# Loop mutations in a nanobody against a recombinase catalytic domain

The target is a resolvase/invertase-type recombinase catalytic domain-containing protein from Eubacteriales.

Target sequence, numbered sequentially: MKNSIKQQGNRVWIYCRVDCLDDMALKFQQEQMAEYARKQGWEVIGITAEQESGLDFNRKGLKEIMEAVKAERVDIVLAKSVCRIGRDVYKTMECVEWMNRYGVKLISADNGEVDFKPANDIIGFMMTV

Starting nanobody, also numbered sequentially along the chain: EVQLVESGGGLVQPGGSLRLSCTTSTSISSLDSMGWYRQAPGKQRELVASISSDGSTKYADSMKGRFTISRDNARNTVFLEMNNLTTEDTAVYYCNAQERRSPTVLLYYWGQGTQVTVSS

Every structure here, and every verdict on whether binding rises or falls, comes from computation; none has been checked by measurement.

## Y108->D

Let us begin in CDR3, the binder's long third loop. Classify the effect of Y108->D on predicted interface affinity: enhancing, neutral, or detrimental?

Result: Detrimental, and by a large margin in the prediction. The starting nanobody remains the current lead. There, the binder's Y108 sits against the target's V44, I45 and I47, and its backbone hydrogen-bonds with the backbone of I45. With D108 the model no longer places the complex with confidence, so there are no new contacts to trust. A likely reason is that a small, charged side chain suits this greasy patch of the target poorly.

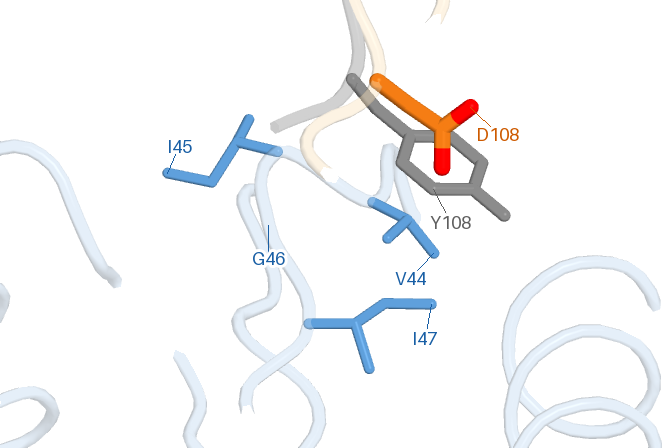
Y108->D laid onto the earlier design's pose, with the old side chain in gray, the new one in orange and the target's V44, I45, G46 and I47 in blue. Each close-up shows one of several predicted models, with close polar atoms joined by dashes; the text goes by what most predictions agree on, which may be fewer bonds.

## L106->V

Two residues back along the same loop, suppose a colleague says that the L106->V candidate should bind the target more poorly than the current lead. Is the colleague right?

Result: No, predicted binding is comparable, and the current lead stays as it was. L106 contributes a backbone-to-backbone hydrogen bond with the target's I47, and V106 keeps it. Elsewhere, the binder's unchanged T104 gains contact with the target's A49 and E50, without a clear benefit. Perhaps the swap matters little because both side chains are nonpolar and the recorded bond belongs to the backbone.

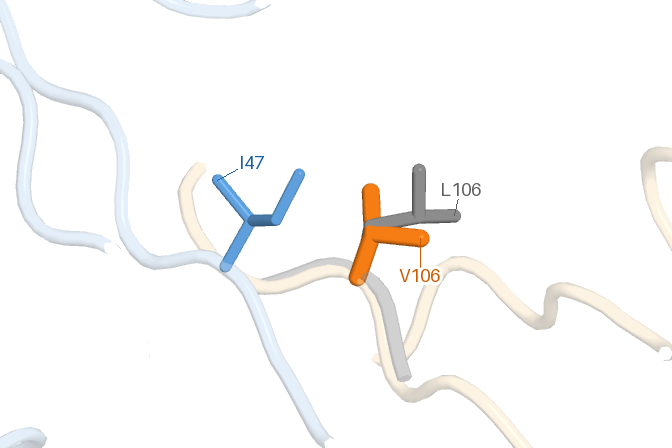
L106->V beside the target's I47.

## V105->T

Now the neighbouring position. Can we work out how V105->T affects the binder's predicted recognition of the target?

Result: Recognition is predicted to improve, and this candidate becomes the current lead. V105 rests against the target's W13, on a strand, and E64, on a helix. T105 keeps the contact with W13 and adds hydrogen bonds to T48 and E64. Valine and threonine are similar in size, but threonine carries a hydroxyl group. The gain plausibly comes from that polarity, which lets the residue serve a mixed site: one aromatic neighbour and two that can hydrogen-bond.

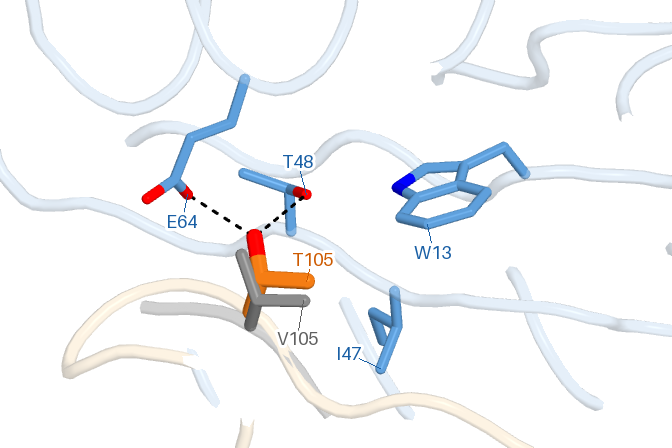
V105->T with the target's W13, I47, T48 and E64.

## L106->F + Y108->H

Here are two mutations in one candidate, both in CDR3. Taken together, are they enhancing, neutral, or detrimental for predicted affinity?

Result: Detrimental, with a large predicted loss. The current lead, carrying T105, is kept. The puzzle is that the contacts look intact. F106 retains the backbone bond with the target's I47. H108 still touches V44, I45 and I47 and retains the backbone bond with I45. The listed contacts therefore do not explain the drop, and since the mutations came together, we cannot say which one is responsible.

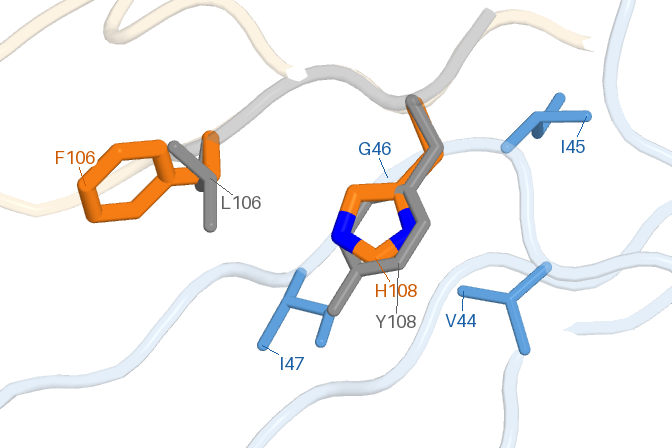
L106->F and Y108->H near the target's V44, I45, G46 and I47.

## S102->R

Move to the early part of CDR3, where the binder's S102 faces a target helix. A colleague expects the S102->R candidate to bind less well than the current lead. Do you agree?

Result: Yes, the colleague's view matches the prediction: binding is worse, and the current lead is unchanged. S102 makes a hydrogen bond to the target's E64. R102 gives that up, lies against E64 instead, and forms a salt bridge with E67. On paper, a positive charge among acidic residues sounds attractive. The contacts alone do not tell us why the exchange fails to pay, which is a useful warning against simply counting salt bridges.

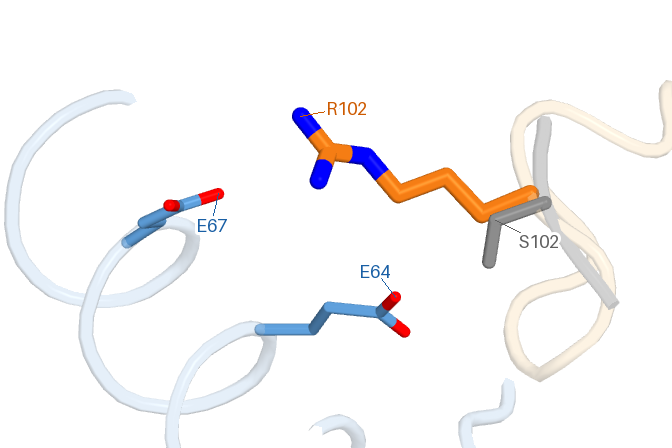
S102->R with the target's E64 and E67.

## L107->F

What about the leucine that meets the target's tryptophan? Help me think through what L107->F does to predicted recognition.

Result: Recognition looks essentially the same in the prediction, so the current lead stays. L107 sits against the target's W13, and F107 does too. Both side chains are hydrophobic, which may be why one can stand in for the other here. The added aromatic ring brings no predicted advantage.

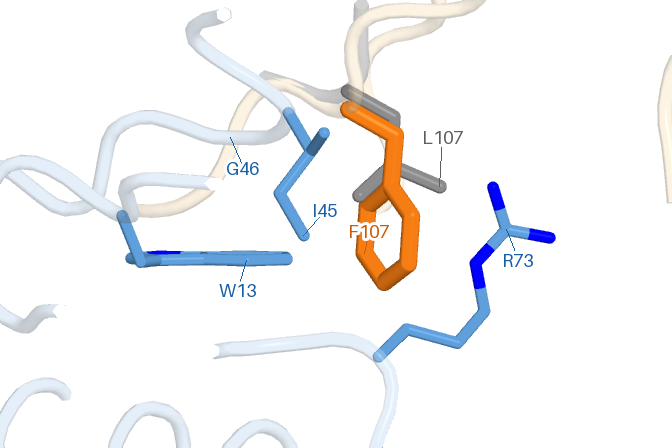
L107->F with the target's W13, I45, G46 and R73.

## T104->Q + T105->Y

Next, a pair of adjacent mutations, both giving larger side chains. How would you classify their joint effect on predicted affinity: enhancing, neutral, or detrimental?

Result: Detrimental, and heavily so by prediction. The current lead is retained. In it, T104 shares a backbone-to-backbone hydrogen bond with the target's A49 and also hydrogen-bonds to E64, while T105 touches W13 and bonds to T48 and E64. The model cannot settle the new candidate into a trustworthy position, so none of these contacts can be assumed to survive. Added bulk is a possible cause, but the pair does not reveal which residue does the harm.

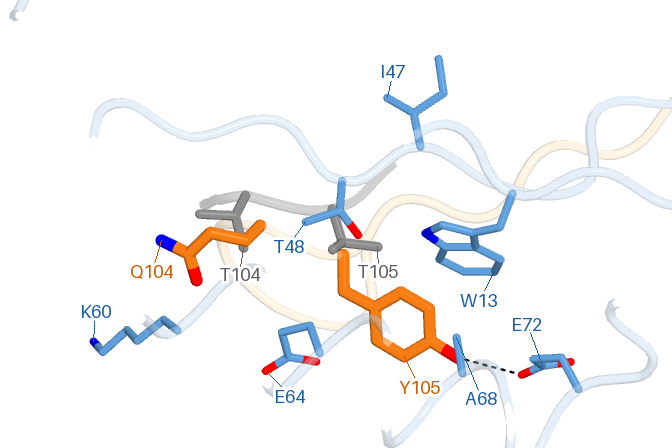
T104->Q and T105->Y with the target's W13, I47, T48, K60, E64, A68 and E72.

## S102->E

Back to S102, this time with the opposite charge. Is it true, as a colleague thinks, that the S102->E candidate binds more poorly than the current lead?

Result: Yes, it is predicted to bind worse, and the current lead holds. The hydrogen bond from S102 to the target's E64 disappears, leaving E102 merely in contact with that same residue. The likely trouble is charge: two acidic side chains are brought together. Since arginine was also predicted to be worse here, small, neutral serine is the best of the three residues tried.

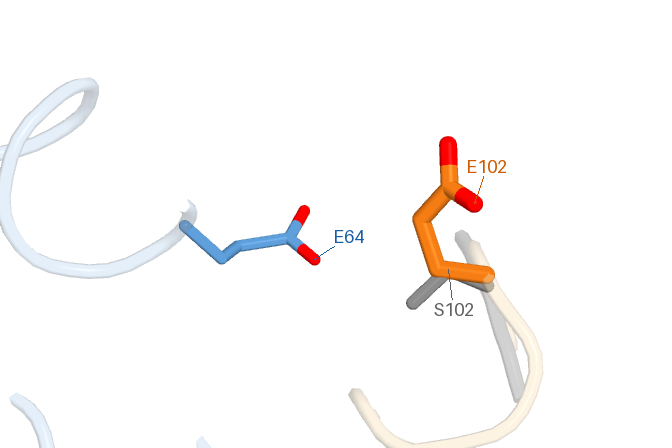
S102->E beside the target's E64.

## T104->R + T105->P

Consider another double change at the same two threonines. What should we expect T104->R with T105->P to do to recognition of the target?

Result: Recognition is predicted to suffer badly, and the current lead goes forward unchanged. Once more there is no reliable placement of the complex, so the lead's contacts with A49, E64, W13 and T48 cannot be counted on. Proline cannot supply the side-chain hydroxyl that threonine has, which may contribute. Still, this candidate does not separate the proline from the arginine, so it is no verdict on either alone.

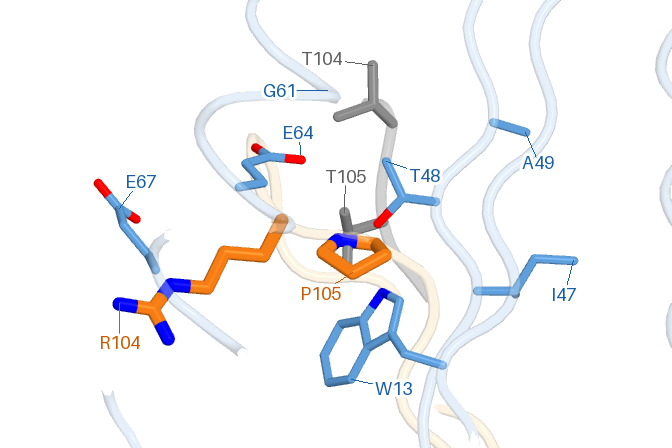
T104->R and T105->P laid onto the earlier design's pose, with the target's W13, I47, T48, A49, G61, E64 and E67.

## T105->I

Here is a cleaner test of position 105, with one mutation only. Is T105->I enhancing, neutral, or detrimental to predicted affinity?

Result: Detrimental, a plain loss in the prediction, so T105 stays in the current lead. I105 still touches the target's W13 and lies against E64, but the hydrogen bonds to T48 and E64 are gone. Isoleucine is nonpolar and cannot replace them through its side chain. This fits the earlier gain from valine to threonine: contact with W13 alone does not seem to be enough.

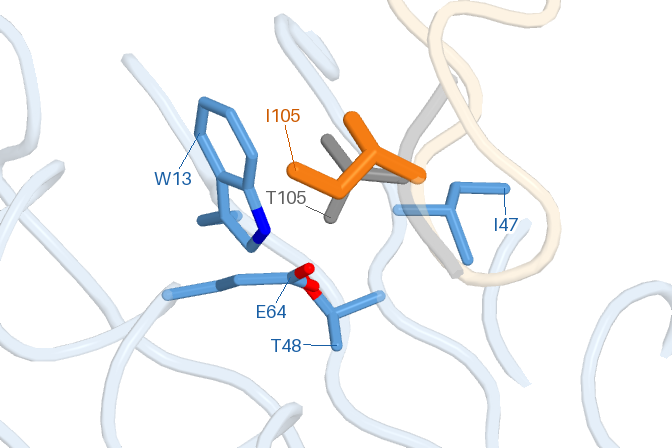
T105->I with the target's W13, I47, T48 and E64.

## T105->H + L107->W

Now two ring-bearing side chains arrive at once. A colleague suspects that this candidate binds more poorly than the current lead. What is your opinion?

Result: The colleague is right according to the prediction, and the loss is large. The current lead remains. T105 and L107 both touch the target's W13 in the lead, and T105 adds its bonds to T48 and E64. With H105 and W107, the model offers no dependable arrangement. The larger side chains may be hard to accommodate, though their separate effects are unknown.

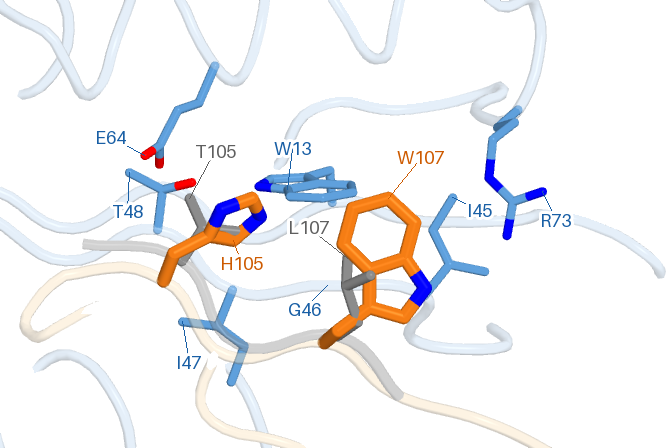
T105->H and L107->W with the target's W13, I45, G46, I47, T48, E64 and R73.

## T104->N + T105->I

We have already met I105 alone. How does recognition fare when T104->N is added to T105->I?

Result: It is predicted to suffer greatly, and the current lead is kept. N104 preserves the backbone bond with the target's A49 but loses the hydrogen bond to E64. I105 again touches W13 and E64 without its predecessor's hydrogen bonds. Since I105 alone gave a smaller predicted loss, asparagine probably adds to the damage in this pairing. Losing polar links to E64 at both positions is a reasonable explanation.

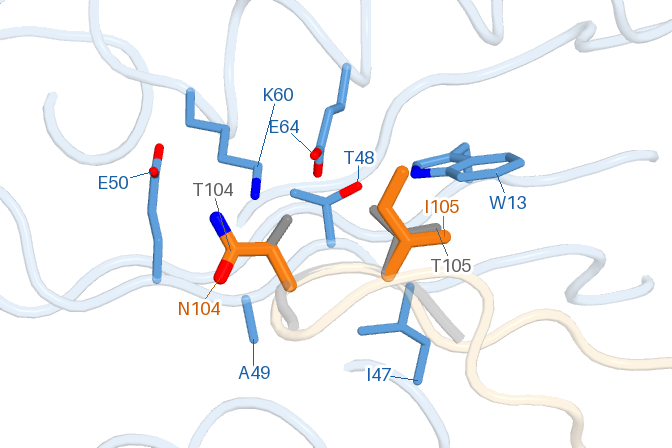
T104->N and T105->I with the target's W13, I47, T48, A49, E50, K60 and E64.

## T105->H + L107->V

Histidine returns at 105, now with a smaller partner at 107. Would you call the combined effect on predicted affinity enhancing, neutral, or detrimental?

Result: Detrimental, again by a wide predicted margin, with no change to the current lead. The complex cannot be placed confidently, so the contacts with the target's W13, T48 and E64 are no longer secure. H105 has now appeared in two poor candidates, one with a larger residue at 107 and one with a smaller. That casts suspicion on histidine, but it was never tried alone.

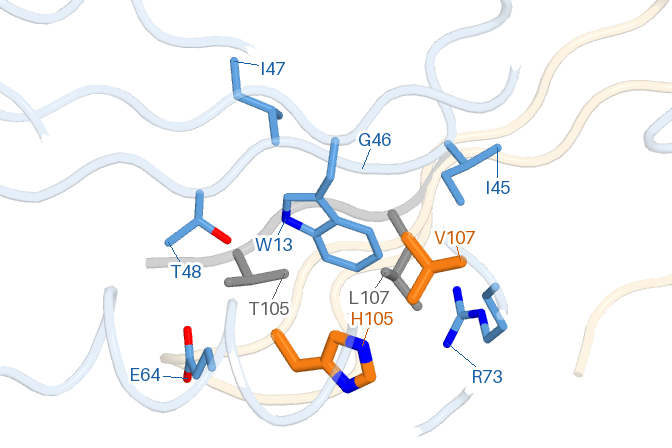
T105->H and L107->V laid onto the earlier design's pose, with the target's W13, I45, G46, I47, T48, E64 and R73.

## T104->R + Y108->I

Arginine returns at 104, this time alongside isoleucine at 108. A colleague believes that the pair binds more poorly than the current lead. Is that so?

Result: No, this candidate is predicted to bind more strongly, and it becomes the current lead. R104 keeps the backbone bond with the target's A49, replaces the hydrogen bond to E64 with a salt bridge, and touches E50, K60 and E64. Its positive charge also lies close to that of K60, a possible cost. I108 keeps Y108's contacts with V44, I45 and I47, and its backbone bond with I45. Opposite charges at R104 and E64 may help, but the gain belongs to the pair until each mutation is tested alone.

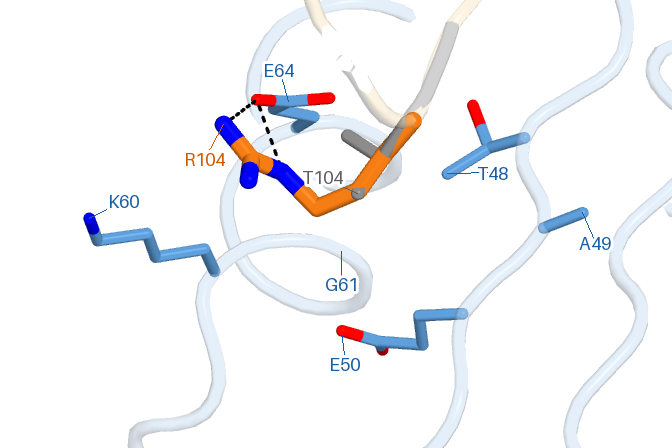
T104->R from the paired candidate, with the target's T48, A49, E50, K60, G61 and E64.

## L106->M

Finally, we revisit position 106 in the new lead. What does L106->M do to predicted recognition?

Result: Recognition looks essentially the same in the prediction, so L106 stays and the current lead is unchanged. M106 keeps the backbone bond with the target's I47, just as V106 did earlier. Methionine is another nonpolar residue, which probably explains the small effect.

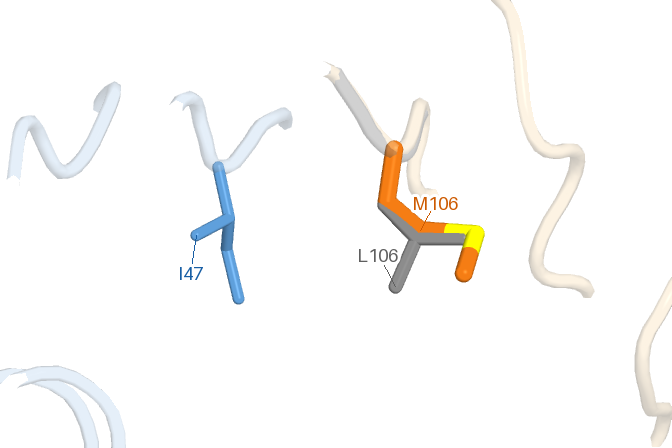
L106->M beside the target's I47.

## The final design

The best design overall is the candidate with R104 and I108, which also carries T105 from the earlier improvement. It is predicted to bind far better than the starting nanobody, and its modelled interface is confident.

Final nanobody sequence: EVQLVESGGGLVQPGGSLRLSCTTSTSISSLDSMGWYRQAPGKQRELVASISSDGSTKYADSMKGRFTISRDNARNTVFLEMNNLTTEDTAVYYCNAQERRSPRTLLIYWGQGTQVTVSS

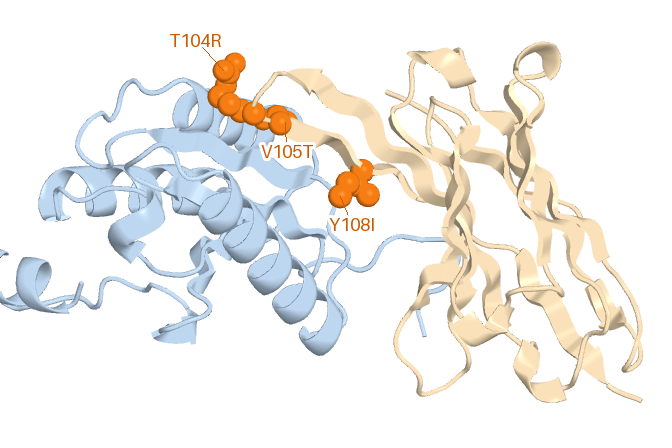
The whole final complex, with the target in pale blue, the binder in pale orange, and the side chains that differ from the start as orange spheres.

## What this target wants from a binder

The predictions favor a CDR3 that matches a mixed surface. At 105, choose a small side chain that can touch W13 and also hydrogen-bond to T48 and E64. Threonine does this; valine and isoleucine rank lower, while histidine, tyrosine and proline appear only in failed pairs. At 102, keep serine for its hydrogen bond to E64, and avoid the charged replacements tried.

At 104, arginine is promising opposite E64, but its support comes from a pair with I108, and it failed alongside P105. At 108, the V44, I45 and I47 patch accepts tyrosine, and isoleucine in that same successful pair. Avoid aspartate; histidine remains doubtful because it was tested only with F106.

Positions 106 and 107 are more forgiving. Leucine, valine and methionine are predicted to be similar at 106, as are leucine and phenylalanine at 107. At both, keep a hydrophobic residue, but treat bulk with caution: F106 and W107 appear only in failed pairs. V107 failed too, again beside H105.

Outside the loop, W110 touches E43 and hydrogen-bonds to the backbone of V44. It was never varied, so keeping it is the cautious choice. Above all, preserve the backbone bonds to I45, I47 and A49, but do not take them as proof of good binding: some candidates kept theirs and were still predicted to do far worse.